# Nanobody edits against a DUF1398 family protein

The target is a DUF1398 family protein from Bacillaceae: MLDELSQRGINEYEIEVATGQATYKGVYKEFKTDSQVNLVVSDNFNRKKVLAAIANISLPFLAFLQEIAEAGIVSYRVLIQEKKVLYLGARGEEIEEQLKI

The starting nanobody, numbered sequentially along its chain: EVQLLESGGGLVQPGGSLRLSCAASGRTDFIAIMAWFRQAPGKERELVSEIYSRGNSEYADSVKGRFTISRDNSKNTLYLQMNSLKPEDTAVYYCNALKLGKVYVETYWGQGTLVTVSS

A model of the two together, with the target as the first chain:
Amino acid sequence: MLDELSQRGINEYEIEVATGQATYKGVYKEFKTDSQVNLVVSDNFNRKKVLAAIANISLPFLAFLQEIAEAGIVSYRVLIQEKKVLYLGARGEEIEEQLKI
Amino acid sequence: EVQLLESGGGLVQPGGSLRLSCAASGRTDFIAIMAWFRQAPGKERELVSEIYSRGNSEYADSVKGRFTISRDNSKNTLYLQMNSLKPEDTAVYYCNALKLGKVYVETYWGQGTLVTVSS
């Protein structure tokens, strides 16, 4: 899955949670997708709620975005080579997830 | 899941044109990238062109100026207009889609359509 992005020259991508817009970045390319949703990100960061959404591996993507928006996540970055995800709250809160291979 | 179905391949003389189509069906929400790849006999599969959801596109150097990628978002259909075809363009052409997932992307491939450019 992530290997296929790496083969296309993409090193990371970032999701804006309110819109579902993705920015894909590599050495020689960068592009953005369209906004596909209009979610409200909560002012109240909730670490436990973020971790619960992460742990629920069966969530559809829209439901996942809804849950982390309600938990106060503004954006997240997928770092493909490092196999990790960095979740950001509005006041600089951070949660790191290590992806399993 | 997404299903991709290519059409429009065939035999054409050098200098001719073909238009490939790829119909996407199923759960097509959050498709970020659609692309055409090709694989000639004895060669590795290579990216021909890709188009992003905002409509901007990129091309392999070998096809720039001759091929045009486009999509009809209302029909979830990807096109490749191939002009000024050369024998080197002979290959099986594959439709490809990347769909956003939670912390990964989902990759989908069509079965391919053969393009033969022969004098």

Every structure here, and every gain, loss or tie in binding, is computed rather than measured.

## CDR2 and the contacts with target R8

What does S53->N do in the binder's CDR2, where serine rests on target T33 and hydrogen-bonds to the target's D34 backbone?

Predicted binding is about the same. Asparagine keeps both interactions and adds packing on D34, apparently to little benefit. The starting design remains the baseline.

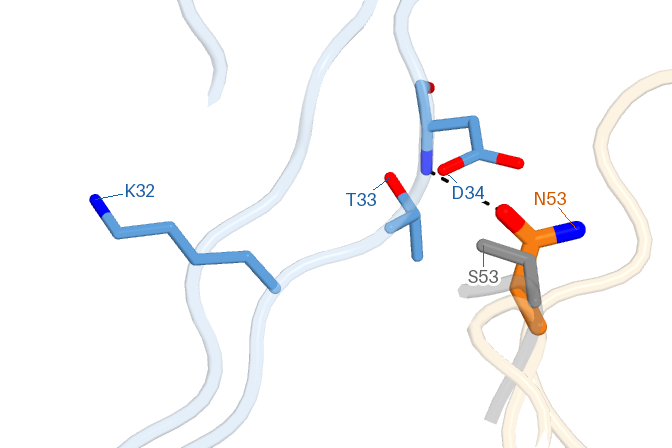
S53->N beside target K32, T33 and D34, with the old side chain gray, the new one orange and target residues blue. In every panel, a dashed line is a polar contact in that particular model; the text counts only contacts that most of the models share.

What about L98->Q, at a CDR3 leucine lying against target R8?

Computed binding goes down, and the variant has no reliable pose. Leucine may suit the hydrocarbon stretch of arginine better than a polar amide does.

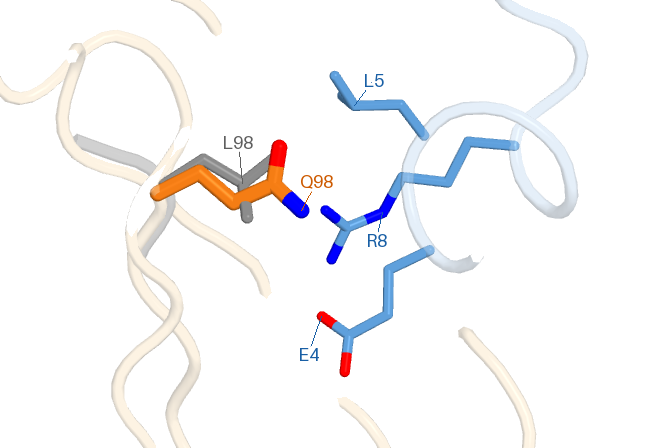
L98->Q with target E4, L5 and R8.

How does R54->F fare, replacing a CDR2 arginine that touches target K32 and T33, hydrogen-bonds to the latter's backbone and forms a salt bridge with D34?

Predicted binding holds steady. Phenylalanine packs against all three without the polar bonds, suggesting that the salt bridge is replaceable.

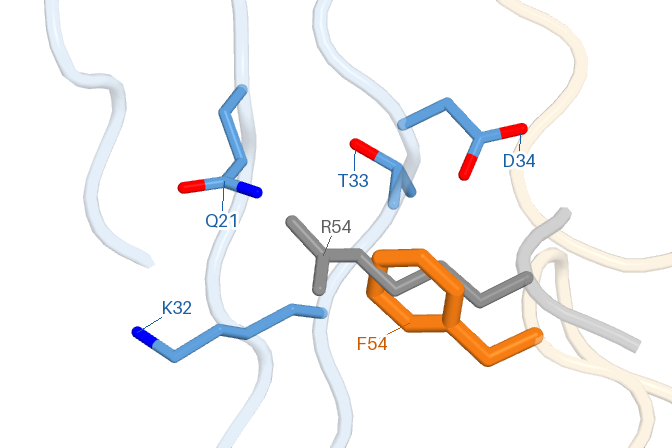
R54->F with target K32, T33 and D34.

What follows A35->Y, at a CDR1 alanine that only grazes target R8?

Predicted binding is weaker. No trustworthy pose emerges, though a large ring may simply not fit here.

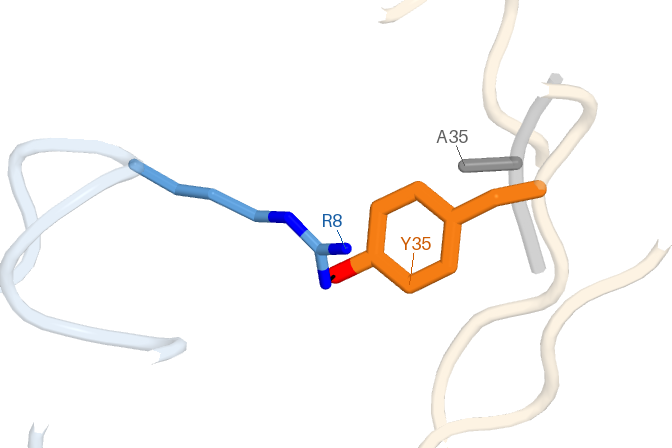
A35->Y with target R8.

And S53->Y, back at the serine contacting target T33 and D34?

Computed binding hardly moves. Tyrosine leans on both but gives up the backbone hydrogen bond, which therefore seems dispensable. The baseline is still the starting design.

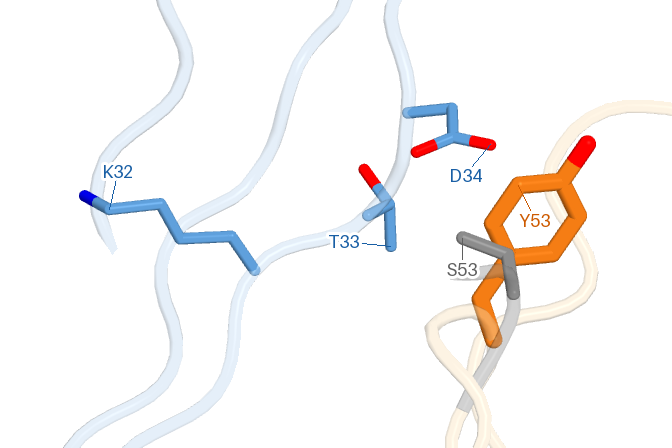
S53->Y with target K32, T33 and D34.

## CDR1 and CDR3 around target F61

What happens with F30->A, G101->N and V103->P together? Binder F30 packs on target Q36 and F61, G101 brushes target F61 and Y76, and V103 meets target V85 and L99.

Computed binding falls, with no dependable pose. Losing the aromatic ring or constraining the CDR3 backbone could be responsible, but the edits cannot be separated.

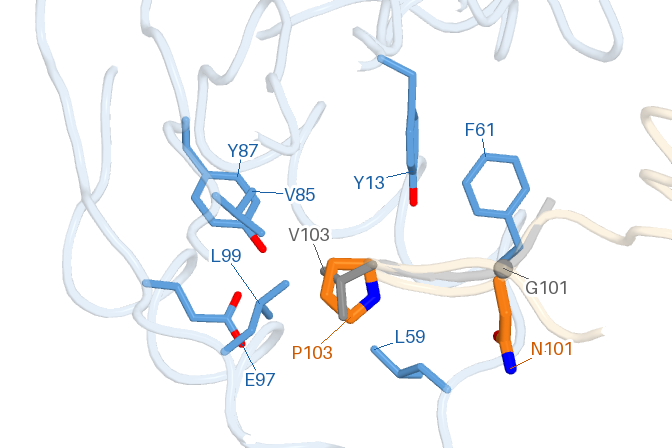
V103->P and G101->N with target Y13, F61, V85 and L99.

What comes of F30->L, N96->T and L98->W? Besides replacing the ring on target Q36 and F61, these change an asparagine hydrogen-bonded to target R8 and the leucine against it.

Predicted binding is weaker, and the binder's placement is uncertain. Disturbing two areas of contact at once may be too much, though no single edit can be blamed.

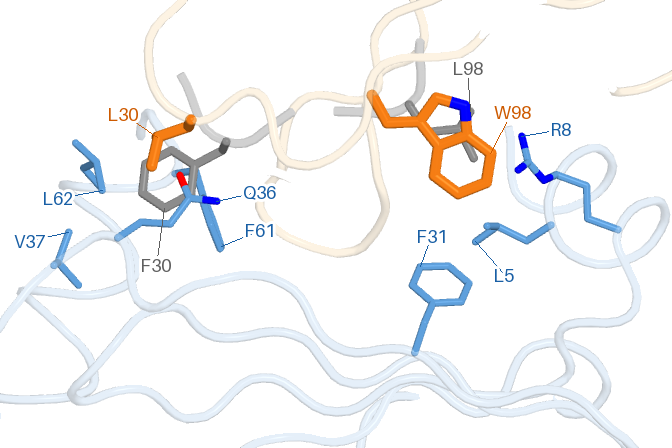
F30->L and L98->W with target R8, Q36 and F61.

How does L100->Q fare, where the CDR3 leucine sits against target I15, A22 and F61?

Predicted binding is much stronger, and this variant becomes the baseline. Glutamine still packs on target I15 and F61, reaches Y13 and hydrogen-bonds to Y24. This largely hydrophobic patch probably rewards a side chain that can also pair with a tyrosine hydroxyl.

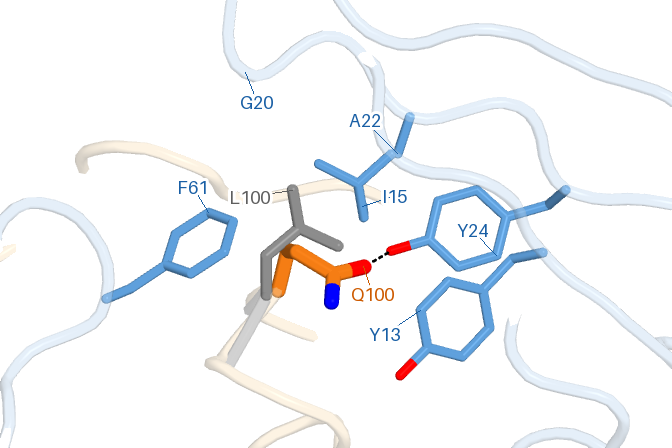
L100->Q with target Y13, I15, A22, Y24 and F61.

## Contacts across the three loops

What does S53->G do, now that the serine only rests on target T33?

Computed binding stays level. Glycine merely skims target K32 and D34, further evidence that this side chain contributes little.

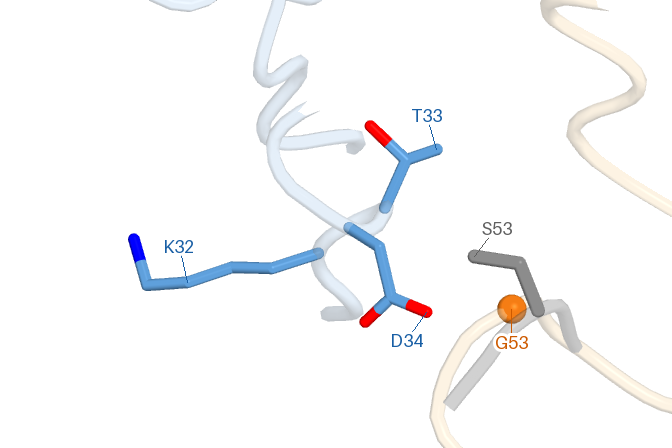
S53->G with target K32, T33 and D34.

And Y104->F, at a CDR3 tyrosine lying on target M1?

There is little change in predicted binding. Phenylalanine contacts target M1 and L2, so the hydroxyl appears unnecessary. The baseline stays as it is.

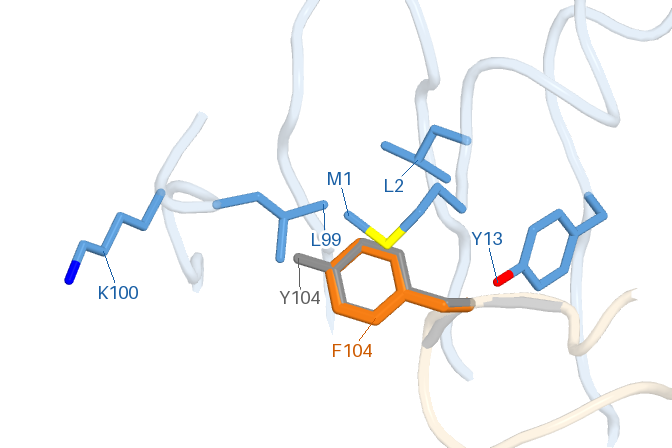
Y104->F with target M1, L2 and Y13.

What results from S53->Y, L98->D and T107->H, at residues touching target T33, R8 and E4, respectively?

Computed binding drops sharply, and no reliable pose is found. S53->Y was neutral on the earlier baseline, which points toward the other edits. Aspartate could in principle pair with R8, but it removes leucine's nonpolar surface, as glutamine did. Histidine's part is unknown.

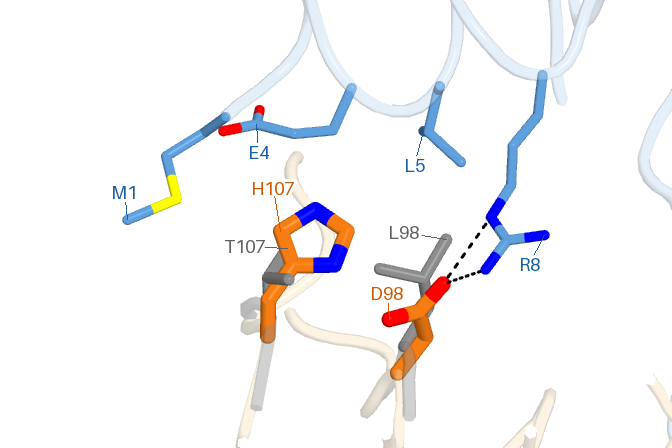
L98->D and T107->H with target E4, L5 and R8.

What does F30->D do alone, where the ring packs on target Q36 and F61 and the backbone hydrogen-bonds to Q36?

Predicted binding is far weaker. Aspartate has a hydrogen bond to Q36 but loses the packing, and binder Q100 slips off target Y13. A small charged group is probably a poor substitute for a ring beside target F61.

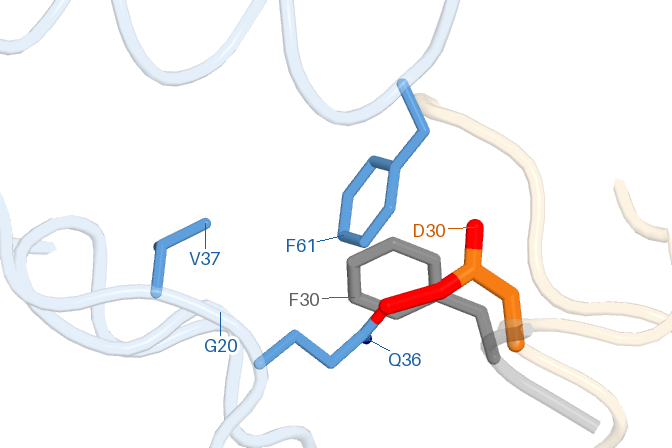
F30->D with target Q36, V37 and F61.

How do E50->R, S53->P and Y104->I fare together? Binder E50 forms salt bridges with target R8 and K29, while S53 touches target T33 and Y104 touches target M1.

Computed binding goes down steeply. Proline and isoleucine keep their predecessors' packing, but arginine puts positive charge beside target R8 and K29, and binder F37 loses contact with R8. Repulsion is the likeliest explanation, although the charge reversal is not tested alone.

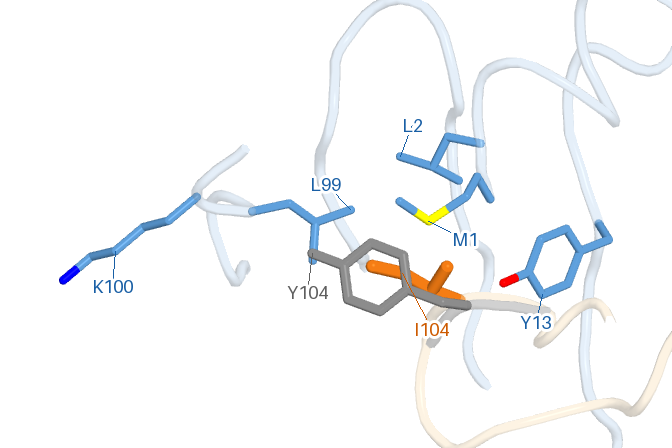
Y104->I with target M1, L2 and Y13.

## Along CDR3

What about Y104->M, again replacing the ring on target M1?

Predicted binding is essentially unchanged, and so is the baseline. Methionine touches target M1 and I101, suggesting that a flexible hydrophobic chain serves as well as a ring.

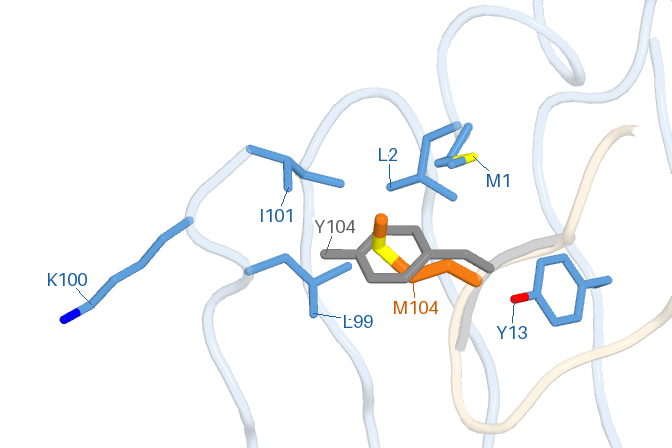
Y104->M with target M1, L2 and I101.

What follows K102->P? This lysine packs on target F64 and hydrogen-bonds to the target's N56 backbone, while its own backbone bonds to target Y76.

Predicted binding is stronger, making this variant the baseline. Proline loses the N56 bond, keeps the F64 and Y76 interactions and adds packing on target F61. Binder Y104 also reaches target I57. The compact ring likely suits these aromatic neighbors and may steady the loop.

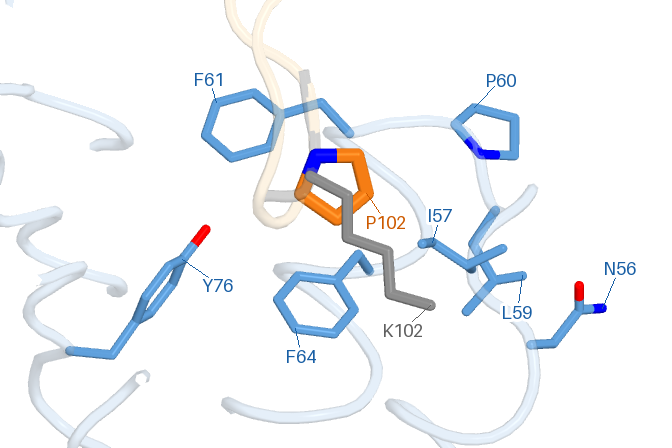
K102->P with target N56, F61, F64 and Y76.

What do M34->L, G101->M and T107->E do together? Binder M34 has no consistent target contact, G101 brushes target F61 and Y76, and T107 grazes target E4.

Computed binding goes up, and all three edits enter the baseline. L34 still has no steady contact, while M101 lightly touches target Y13, L59, P60, F61 and Y76. E107 forms a salt bridge with target R8, though it also packs against the like-charged E4. That bridge may help, but none of these edits is tested alone.

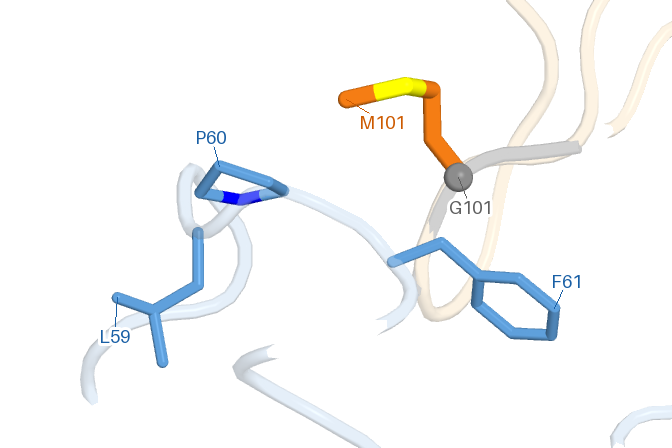
G101->M with target L59, P60 and F61.

## What this target wants

The best design carries M34->L, L100->Q, G101->M, K102->P and T107->E, with a confidently modelled interface and much stronger predicted binding than the start: EVQLLESGGGLVQPGGSLRLSCAASGRTDFIAILAWFRQAPGKERELVSEIYSRGNSEYADSVKGRFTISRDNSKNTLYLQMNSLKPEDTAVYYCNALKQMPVYVEEYWGQGTLVTVSS

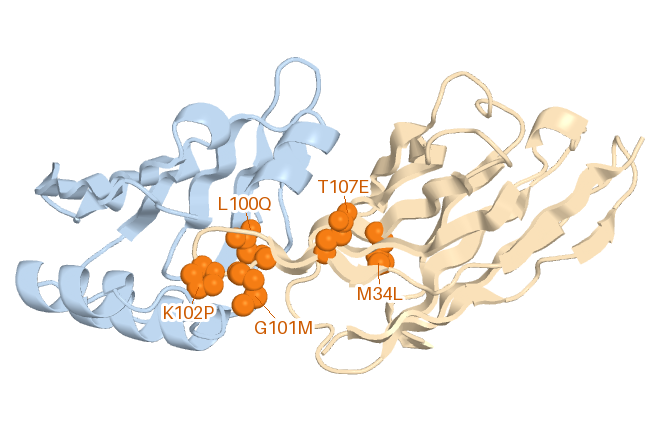
The final complex, with the target pale blue, the binder pale orange and side chains that differ from the start as orange spheres.

Around target F61, the predictions favor phenylalanine at binder position 30, proline at 102 and glutamine at 100, which hydrogen-bonds to target Y13 and Y24 in the final model. Binder V103 adds hydrophobic packing on target I57, V85 and L99.

Around target R8, they favor keeping leucine at binder position 98 and a small residue at 35. Acidic E50 and E107 and polar N96 all pair with that arginine, though their individual contributions are unresolved.

Binder position 53 tolerates varied sizes, 54 accepts arginine or phenylalanine, and 104 accepts tyrosine, phenylalanine or methionine. The predictions argue against aspartate at 30, bulk at 35, a polar replacement at 98 and, less certainly, positive charge at 50.